The target is a ubiquitin-like domain-containing protein from core chlorophytes.

Target sequence: MYIRCKRKKVTVFLQVEPTDTVLEVKAKLQGLLNQDPSALQLQKDGVVLEDARKLADLKVENDDVVAMCYKQEDGGFEPVEIAEFAEAGGGAAADQAPEPMQR

Starting binder sequence: SNRRARLFIARLRGNWFVLLELIDIRPLTIVEVETEGEAYQVARNVLNYLAGYSYIEVRVLKSERESERKIREFKRRREEIARQ

A model of the two together, with the target as the first chain:
Amino acid sequence: MYIRCKRKKVTVFLQVEPTDTVLEVKAKLQGLLNQDPSALQLQKDGVVLEDARKLADLKVENDDVVAMCYKQEDGGFEPVEIAEFAEAGGGAAADQAPEPMQR
Amino acid sequence: SNRRARLFIARLRGNWFVLLELIDIRPLTIVEVETEGEAYQVARNVLNYLAGYSYIEVRVLKSERESERKIREFKRRREEIARQ
Repeated sequence: MYIRCKRKKVTVFLQVEPTDTVLEVKAKLQGLLNQDPSALQLQKDGVVLEDARKLADLKVENDDVVAMCYKQEDGGFEPVEIAEFAEAGGGAAADQAPEPMQR
Repeated sequence: SNRRARLFIARLRGNWFVLLELIDIRPLTIVEVETEGEAYQVARNVLNYLAGYSYIEVRVLKSERESERKIREFKRRREEIARQ
């Protein structure tokens, strides 16, 4: 199973298991992003995913988007912000098929 | 350590990719970022995290055609693993 961990213009396509805890997912992201799990918050559909919960119990499924939020200096977490990658020349509406996610 | 990894840095259609294969434990990781600097920082983070590995291959893919083939290969293999 994989999930799409997204923050701003970053996407991590991360291999996970339904039995992984949120904390274990954060540990996988730590090796990629150099963010301590305590400085990383994960959300699905606006709901904060608690460290001790398993992905299956949170109904996280294959290909789901999971937002990543970094801890700010004031101790709070930044709000969810997920952006599309801009093509060169910008401006044009981008309501089109994404880069092929399969093949 | 007997652990082995391959890491590819690729550019396709203005975006940058870091493709990580942990050969002995089979996870594939794809990281898509906006800039070259972000891609190299992710690669540096990975190399520091894997410093105990006995073999790490790092390759910067030179053309968009080569990049597209490797990214497509990784996405296909990810889907196959996800179905297990």

All structures and binding effects described here were computed, and only experiments could confirm them.

## Variant 1: L12I

The binder's Leu12, in its first strand, had no stable contact with the target. Replacing it with isoleucine ranked lower than the parent, here the starting binder, and the variant could not be placed reliably on the target. No direct contact explained the drop, though moving the branch point next to the backbone may have disturbed the binder's own packing.

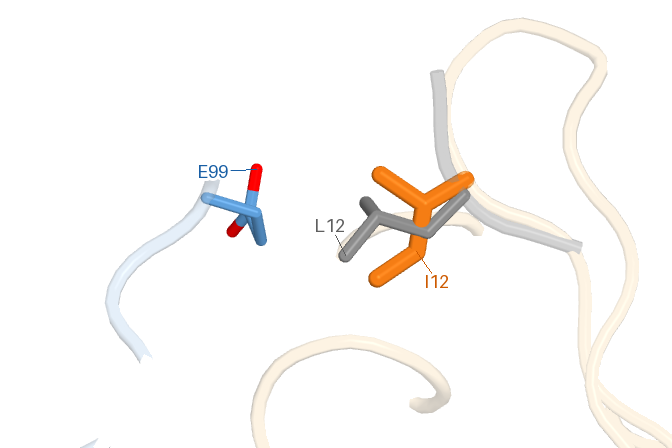
L12I near target Glu99, with the variant laid onto the parent's pose and the old side chain in gray, the new one in orange and target residues in blue. These views use one predicted model apiece and draw its polar contacts as dashes; the text counts only contacts that most of the models share.

## Variant 2: E34D

Binder Glu34, in the loop after the third strand, lay against target Lys9 and formed a salt bridge with it. With aspartate there, predicted binding was weaker and the binder's position became uncertain. Aspartate keeps the charge but is one methylene shorter, so it may have reached Lys9 less easily in the parent's arrangement.

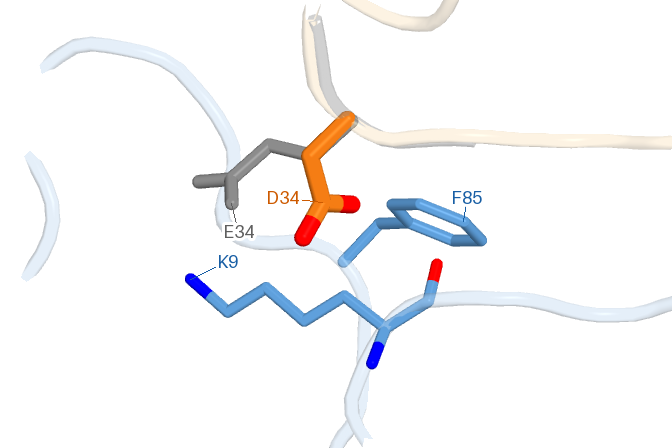
E34D laid onto the parent's pose, with target Lys9 and Phe85.

## Variant 3: E32N+E34D

This variant paired the same shortening of Glu34 with a substitution at Glu32, in the binder's third strand. Glu32 had a backbone hydrogen bond with target Thr11 and rested against target Phe85. The variant ranked about level with the parent, which was retained. However, the binder sat differently, and neither Asn32 nor Asp34 kept a consistent contact. The similar rank therefore did not show that aspartate could do Glu34's job at Lys9.

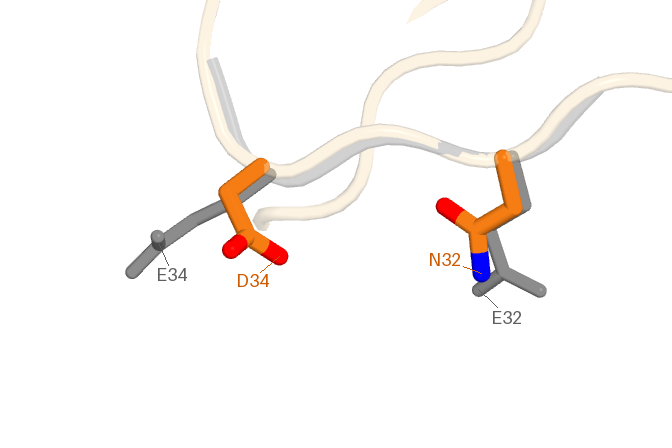
E32N+E34D, with the parent laid onto the new pose and no target residue close enough to draw.

## Variant 4: E38L+R72Y

Glu38, in the binder's first helix, only grazed target Val10, and Arg72, in the second helix, had no regular partner on the target. Predicted binding was essentially unchanged, and the pair was not kept. The binder again moved to another pose, in which neither Leu38 nor Tyr72 engaged the target. The added hydrophobic surface apparently found nothing to cover.

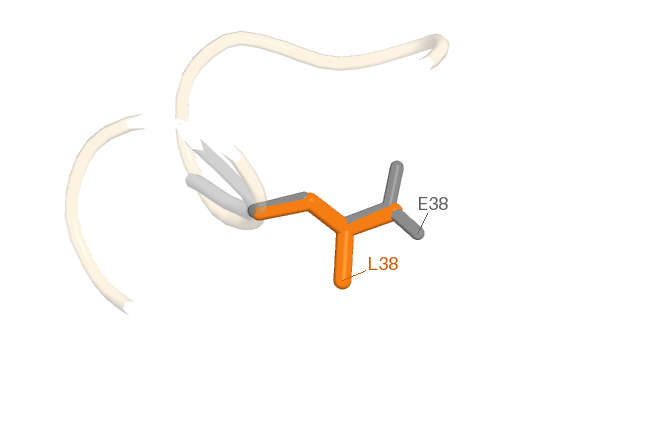
E38L from E38L+R72Y, with the parent laid onto the new pose and no target residue within drawing range.

## Variant 5: V46W

Binder Val46, in the first helix, lightly brushed Gly31 and Leu32 on the target's helix. Tryptophan made little difference to the ranking and was not adopted. The binder took a different pose, with Trp46 against Pro98 near the target's C-terminus. The large ring may have fitted poorly in valine's original place.

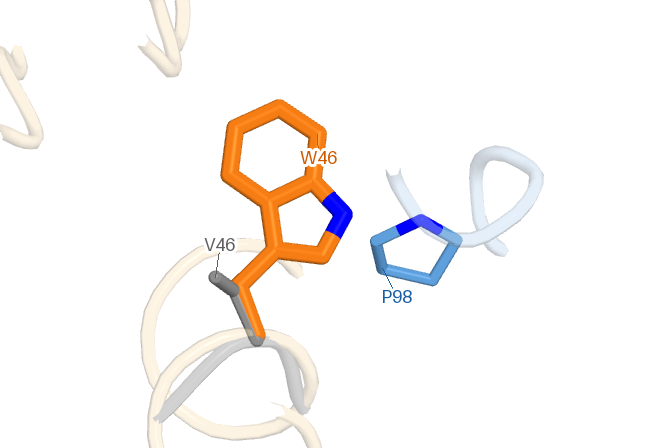
V46W and target Pro98, with the parent laid onto the new pose.

## Variant 6: Y40R

Tyr40, also in the binder's first helix, made no lasting contact with the target. The arginine variant ranked far higher and became the parent. Arg40 made no lasting contact either, so the contacts did not explain this large gain. Arginine favors helices more than tyrosine does and adds positive charge, so an effect on the fold or on longer-range electrostatics was possible.

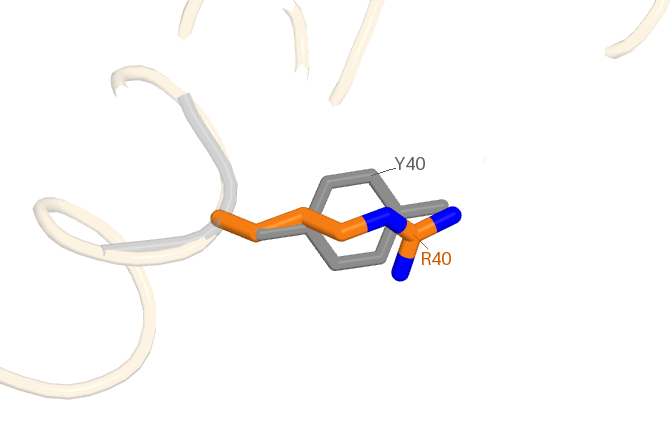
Y40R, with no target residue near enough to be shown.

## Variant 7: R78L+I81R

Both substitutions lay in the binder's second helix, where Arg78 rested on target Tyr2 and Phe13 and Ile81 just reached target Gln15. Together they were expected to enhance affinity greatly, and both were carried forward.

Leu78 contacted Tyr2, Phe13 and Gln15, while Arg81 lay against Gln15. Binder Glu79 lost its hydrogen bond and packing with Tyr2, so the gain did not depend on keeping them. Leucine plausibly suited this aromatic strand surface because it could cover it without partly burying a charge, but this variant alone could not separate the two substitutions.

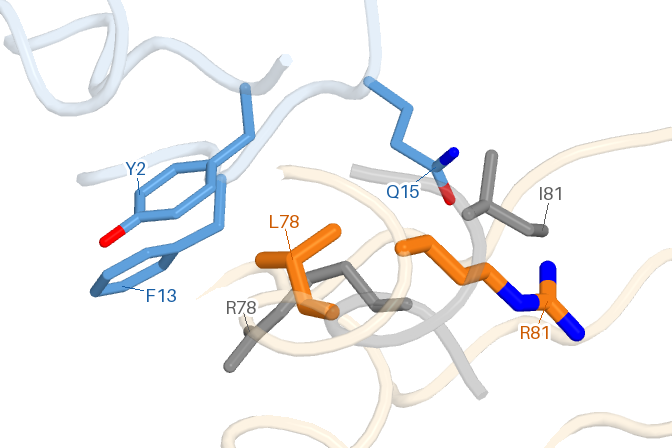
R78L+I81R with target Tyr2, Phe13 and Gln15.

## Variant 8: P27E

Binder Pro27, in the third strand, sat against target Gln15. Glutamate gave plainly stronger predicted binding, and this variant became the parent. Glu27 kept the Gln15 contact and added a salt bridge to Lys28 on the target's helix, although binder Leu78 lost touch with Phe13. The new charge pair was the likeliest reason for the gain. Removing proline, which restricts the backbone, may also have helped the strand settle.

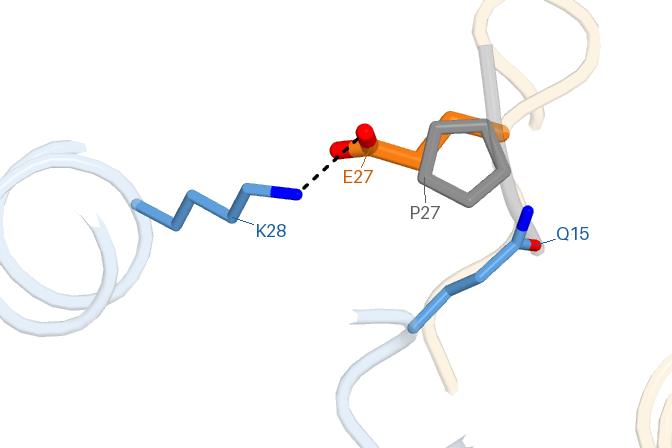
P27E with target Gln15 and Lys28.

## Variant 9: E32R+V33K

In the binder's third strand, Glu32 formed its backbone hydrogen bond with target Thr11, and Val33 packed against target Val10. The double variant ranked far lower and had no dependable placement on the target, so it was discarded. It put two positive side chains near target Lys6 and Lys9 and removed a hydrophobic partner for Val10. Charge repulsion and poorer packing were both plausible causes, and neither substitution could be blamed individually.

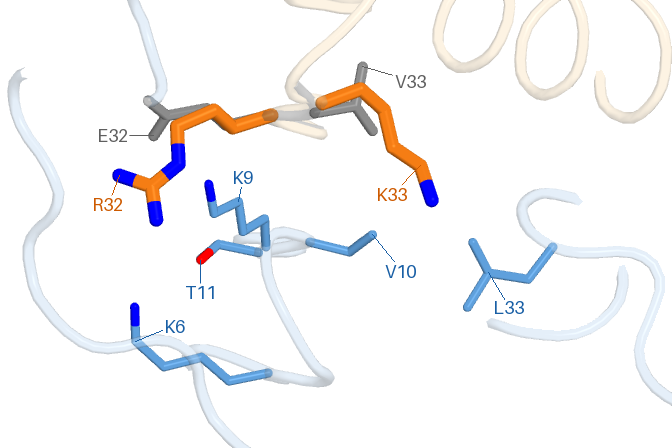
E32R+V33K laid onto the parent's pose, with target Lys6, Lys9, Val10, Thr11 and Leu33.

## Variant 10: N48E

Asn48, in the binder's first helix, had no consistent target contact. Introducing glutamate left predicted binding much as it was, and the parent stayed. Glu48 found no partner either, which suggested that an added acid offers little without a positive group in reach.

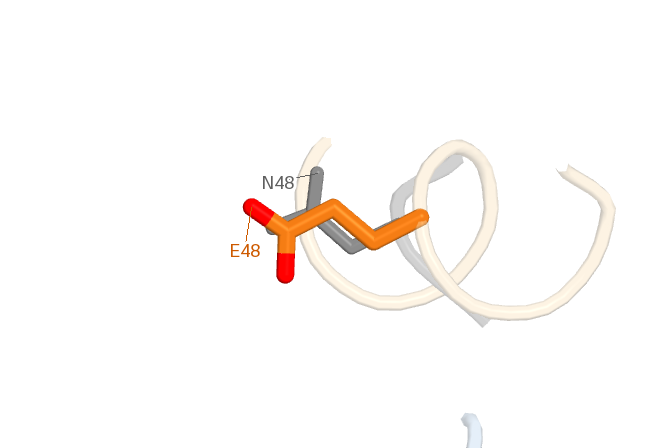
N48E, with no target residue close enough to draw.

## Variant 11: G14A+Y49F

Binder Gly14 sat in a loop without a regular target contact, while Tyr49, in the first helix, lay over target Gly31. The variant ranked alongside the parent and was set aside. Ala14 remained out of contact, and Phe49 touched Gln30 as well as Gly31. Glycine leaves a helix surface open for a flat ring to rest on, so the ring probably mattered more here than the tyrosine hydroxyl.

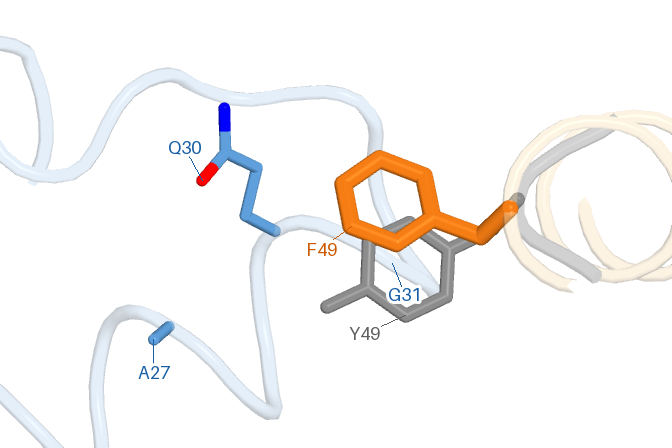
Y49F from G14A+Y49F, with target Ala27, Gln30 and Gly31.

## Variant 12: N45V

Asn45, in the binder's first helix, packed against target Leu32 and hydrogen-bonded to its backbone. Valine was not expected to alter affinity appreciably and was not kept.

Val45 gave up the hydrogen bond but touched target Gly31, Leu32 and Asn34, and binder Tyr49 gained contact with Gln30. Meanwhile, binder Val31 lost contact with Leu32, and binder Val46 lost a backbone hydrogen bond with Gly31. The gains and losses appeared to cancel.

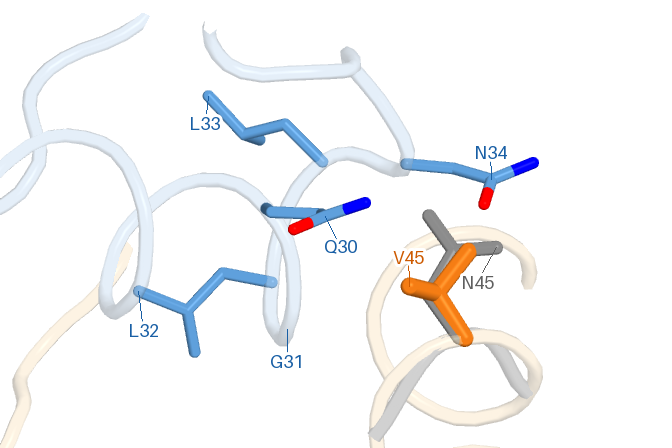
N45V with target Gln30, Gly31, Leu32, Leu33 and Asn34.

## Variant 13: D24H+K70R

Neither Asp24, in a binder loop, nor Lys70, in the second helix, held a contact with the target. The ranking hardly moved, leaving the parent in place. His24 and Arg70 were likewise unengaged, consistent with both positions lying outside the interface.

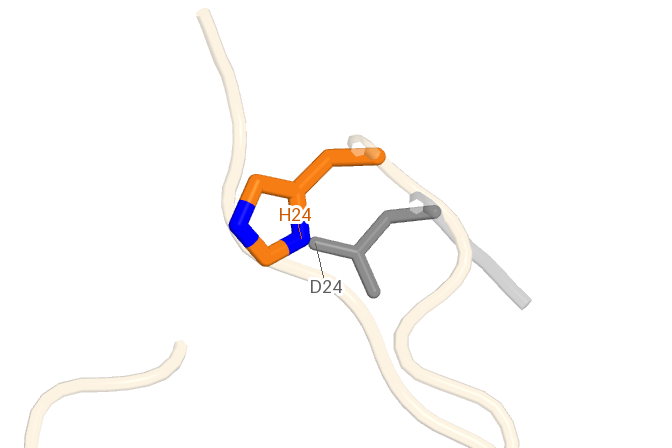
D24H from D24H+K70R, with no target residue within drawing range.

## Variant 14: K75R

Binder Lys75, in the second helix, made only glancing contact with target Phe13. Predicted binding with arginine was comparable, so lysine remained. Arg75 did settle against Phe13, as its flat guanidinium group can on an aromatic ring, but the contact apparently added too little to matter.

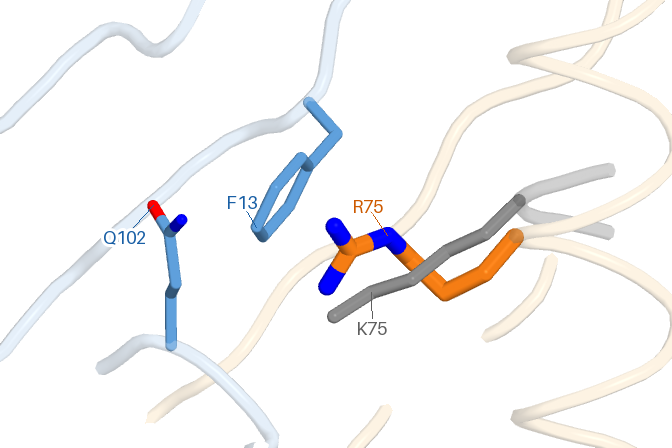
K75R with target Phe13 and Gln102.

## Variant 15: V46M

In the current parent, binder Val46 packed against target Leu32 and had a backbone hydrogen bond with Gly31. Methionine was expected to reduce affinity and was rejected. Met46 still touched Leu32, but the hydrogen bond disappeared, as did the contact between binder Val31 and target Leu32.

N45V had lost those same interactions without ranking lower, perhaps because it gained others in exchange. Together with the changed pose of V46W, the result suggested that a compact side chain at position 46 best preserved the fit to the target's helix.

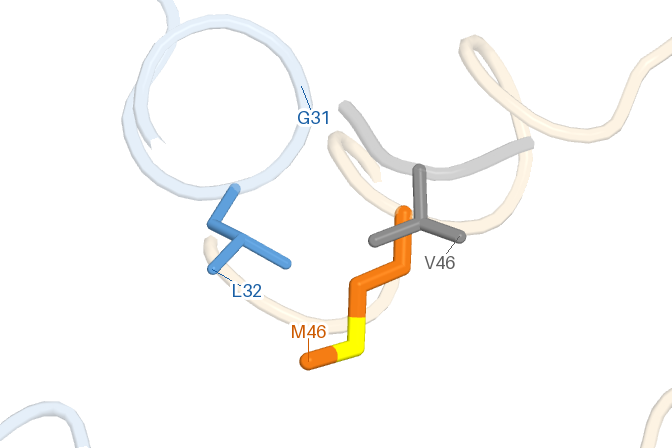
V46M with target Gly31 and Leu32.

## Variant 16: V33L

Binder Val33, in the third strand, rested against target Val10. The leucine variant ranked about the same and did not replace the parent. Leu33 kept the Val10 contact, and binder Tyr49 picked up packing and a hydrogen bond with target Gln30. Either aliphatic side chain seemed adequate for covering Val10.

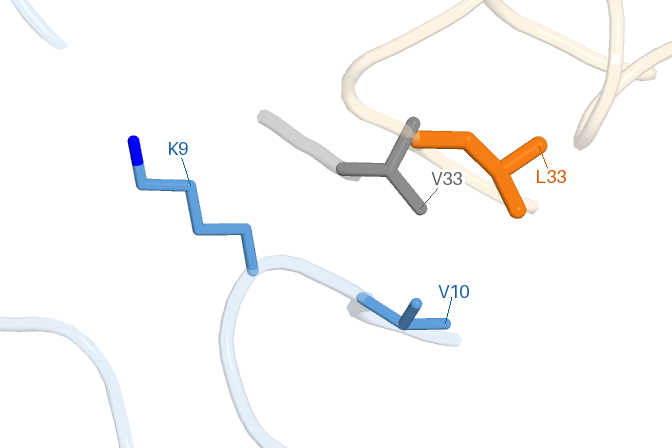
V33L with target Lys9 and Val10.

## Variant 17: R81I

This substitution restored the original isoleucine in the binder's second helix, where Arg81 now only skimmed target Gln15. There was no clear change in predicted binding, and arginine was retained. Ile81 packed against Gln15. Because undoing I81R cost nothing apparent, R78L probably supplied most of the gain in variant 7, although this comparison was made with Glu27 already present.

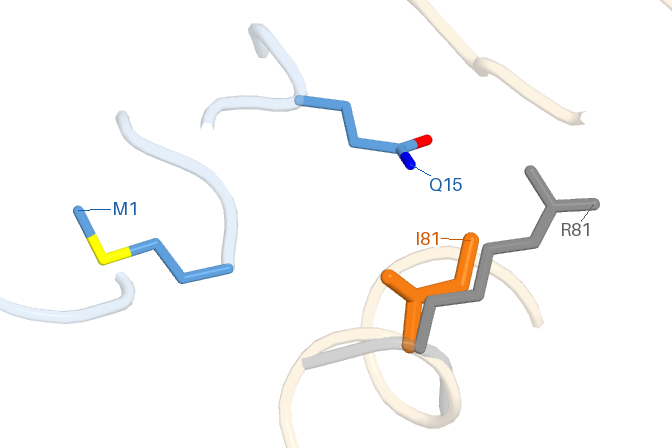
R81I with target Met1 and Gln15.

## Variant 18: S54V

Ser54, in a binder loop, had no persistent contact with the target. With valine, the design ranked much like the parent, and the substitution was dropped. Val54 stayed clear of the target too. Binder Tyr49 gained contact with Gln30, which had also appeared in variants 12 and 16 without improving the rank.

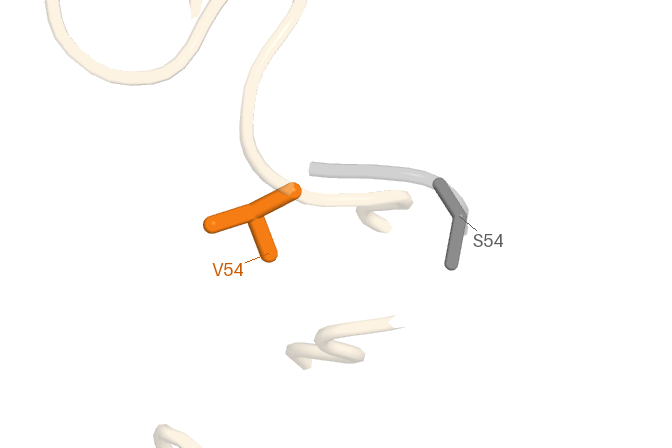
S54V, with the parent laid onto the new pose and no target residue near enough to be shown.

## The resulting design

The best design was variant 8, carrying P27E+Y40R+R78L+I81R. It ranked far higher than the starting binder, and its interface was predicted with confidence.

Final binder sequence: SNRRARLFIARLRGNWFVLLELIDIRELTIVEVETEGEARQVARNVLNYLAGYSYIEVRVLKSERESERKIREFKRRLEERARQ

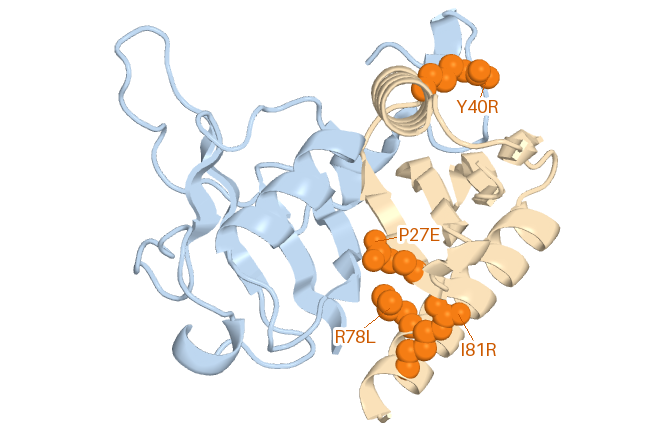
The whole final complex, with the target in pale blue, the binder in pale orange and the side chains that differ from the start as orange spheres.

## What the predictions favor

The predictions favor a binder strand running along the target's strand, with backbone hydrogen bonds from binder Leu28, Ile30 and Glu32 to target Gln15, Phe13 and Thr11. Aliphatic side chains at binder positions 30, 31 and 33 cover target Phe13, Val12 and Val10, with valine or leucine serving at 33. Glutamates at either end, positions 27 and 34, pair with target Lys28 and Lys9.

Against the target's helix, the preferred arrangement is a compact valine at binder position 46, asparagine or valine at 45, and an aromatic ring at 49 over Gly31. Binder Thr29 and Val31 help cover target Leu32. On the binder's second helix, Leu78 and Ala82 meet target Tyr2, and leucine appears preferable to arginine at 78, while 81 accepts arginine or isoleucine. Arg40 is strongly favored despite having no steady contact.

The predictions argue against introducing positive charges together at 32 and 33, shortening Glu34, enlarging Val46 or putting isoleucine at 12. They also give little reason to pursue extra peripheral contacts with target Gln30 or through binder position 75.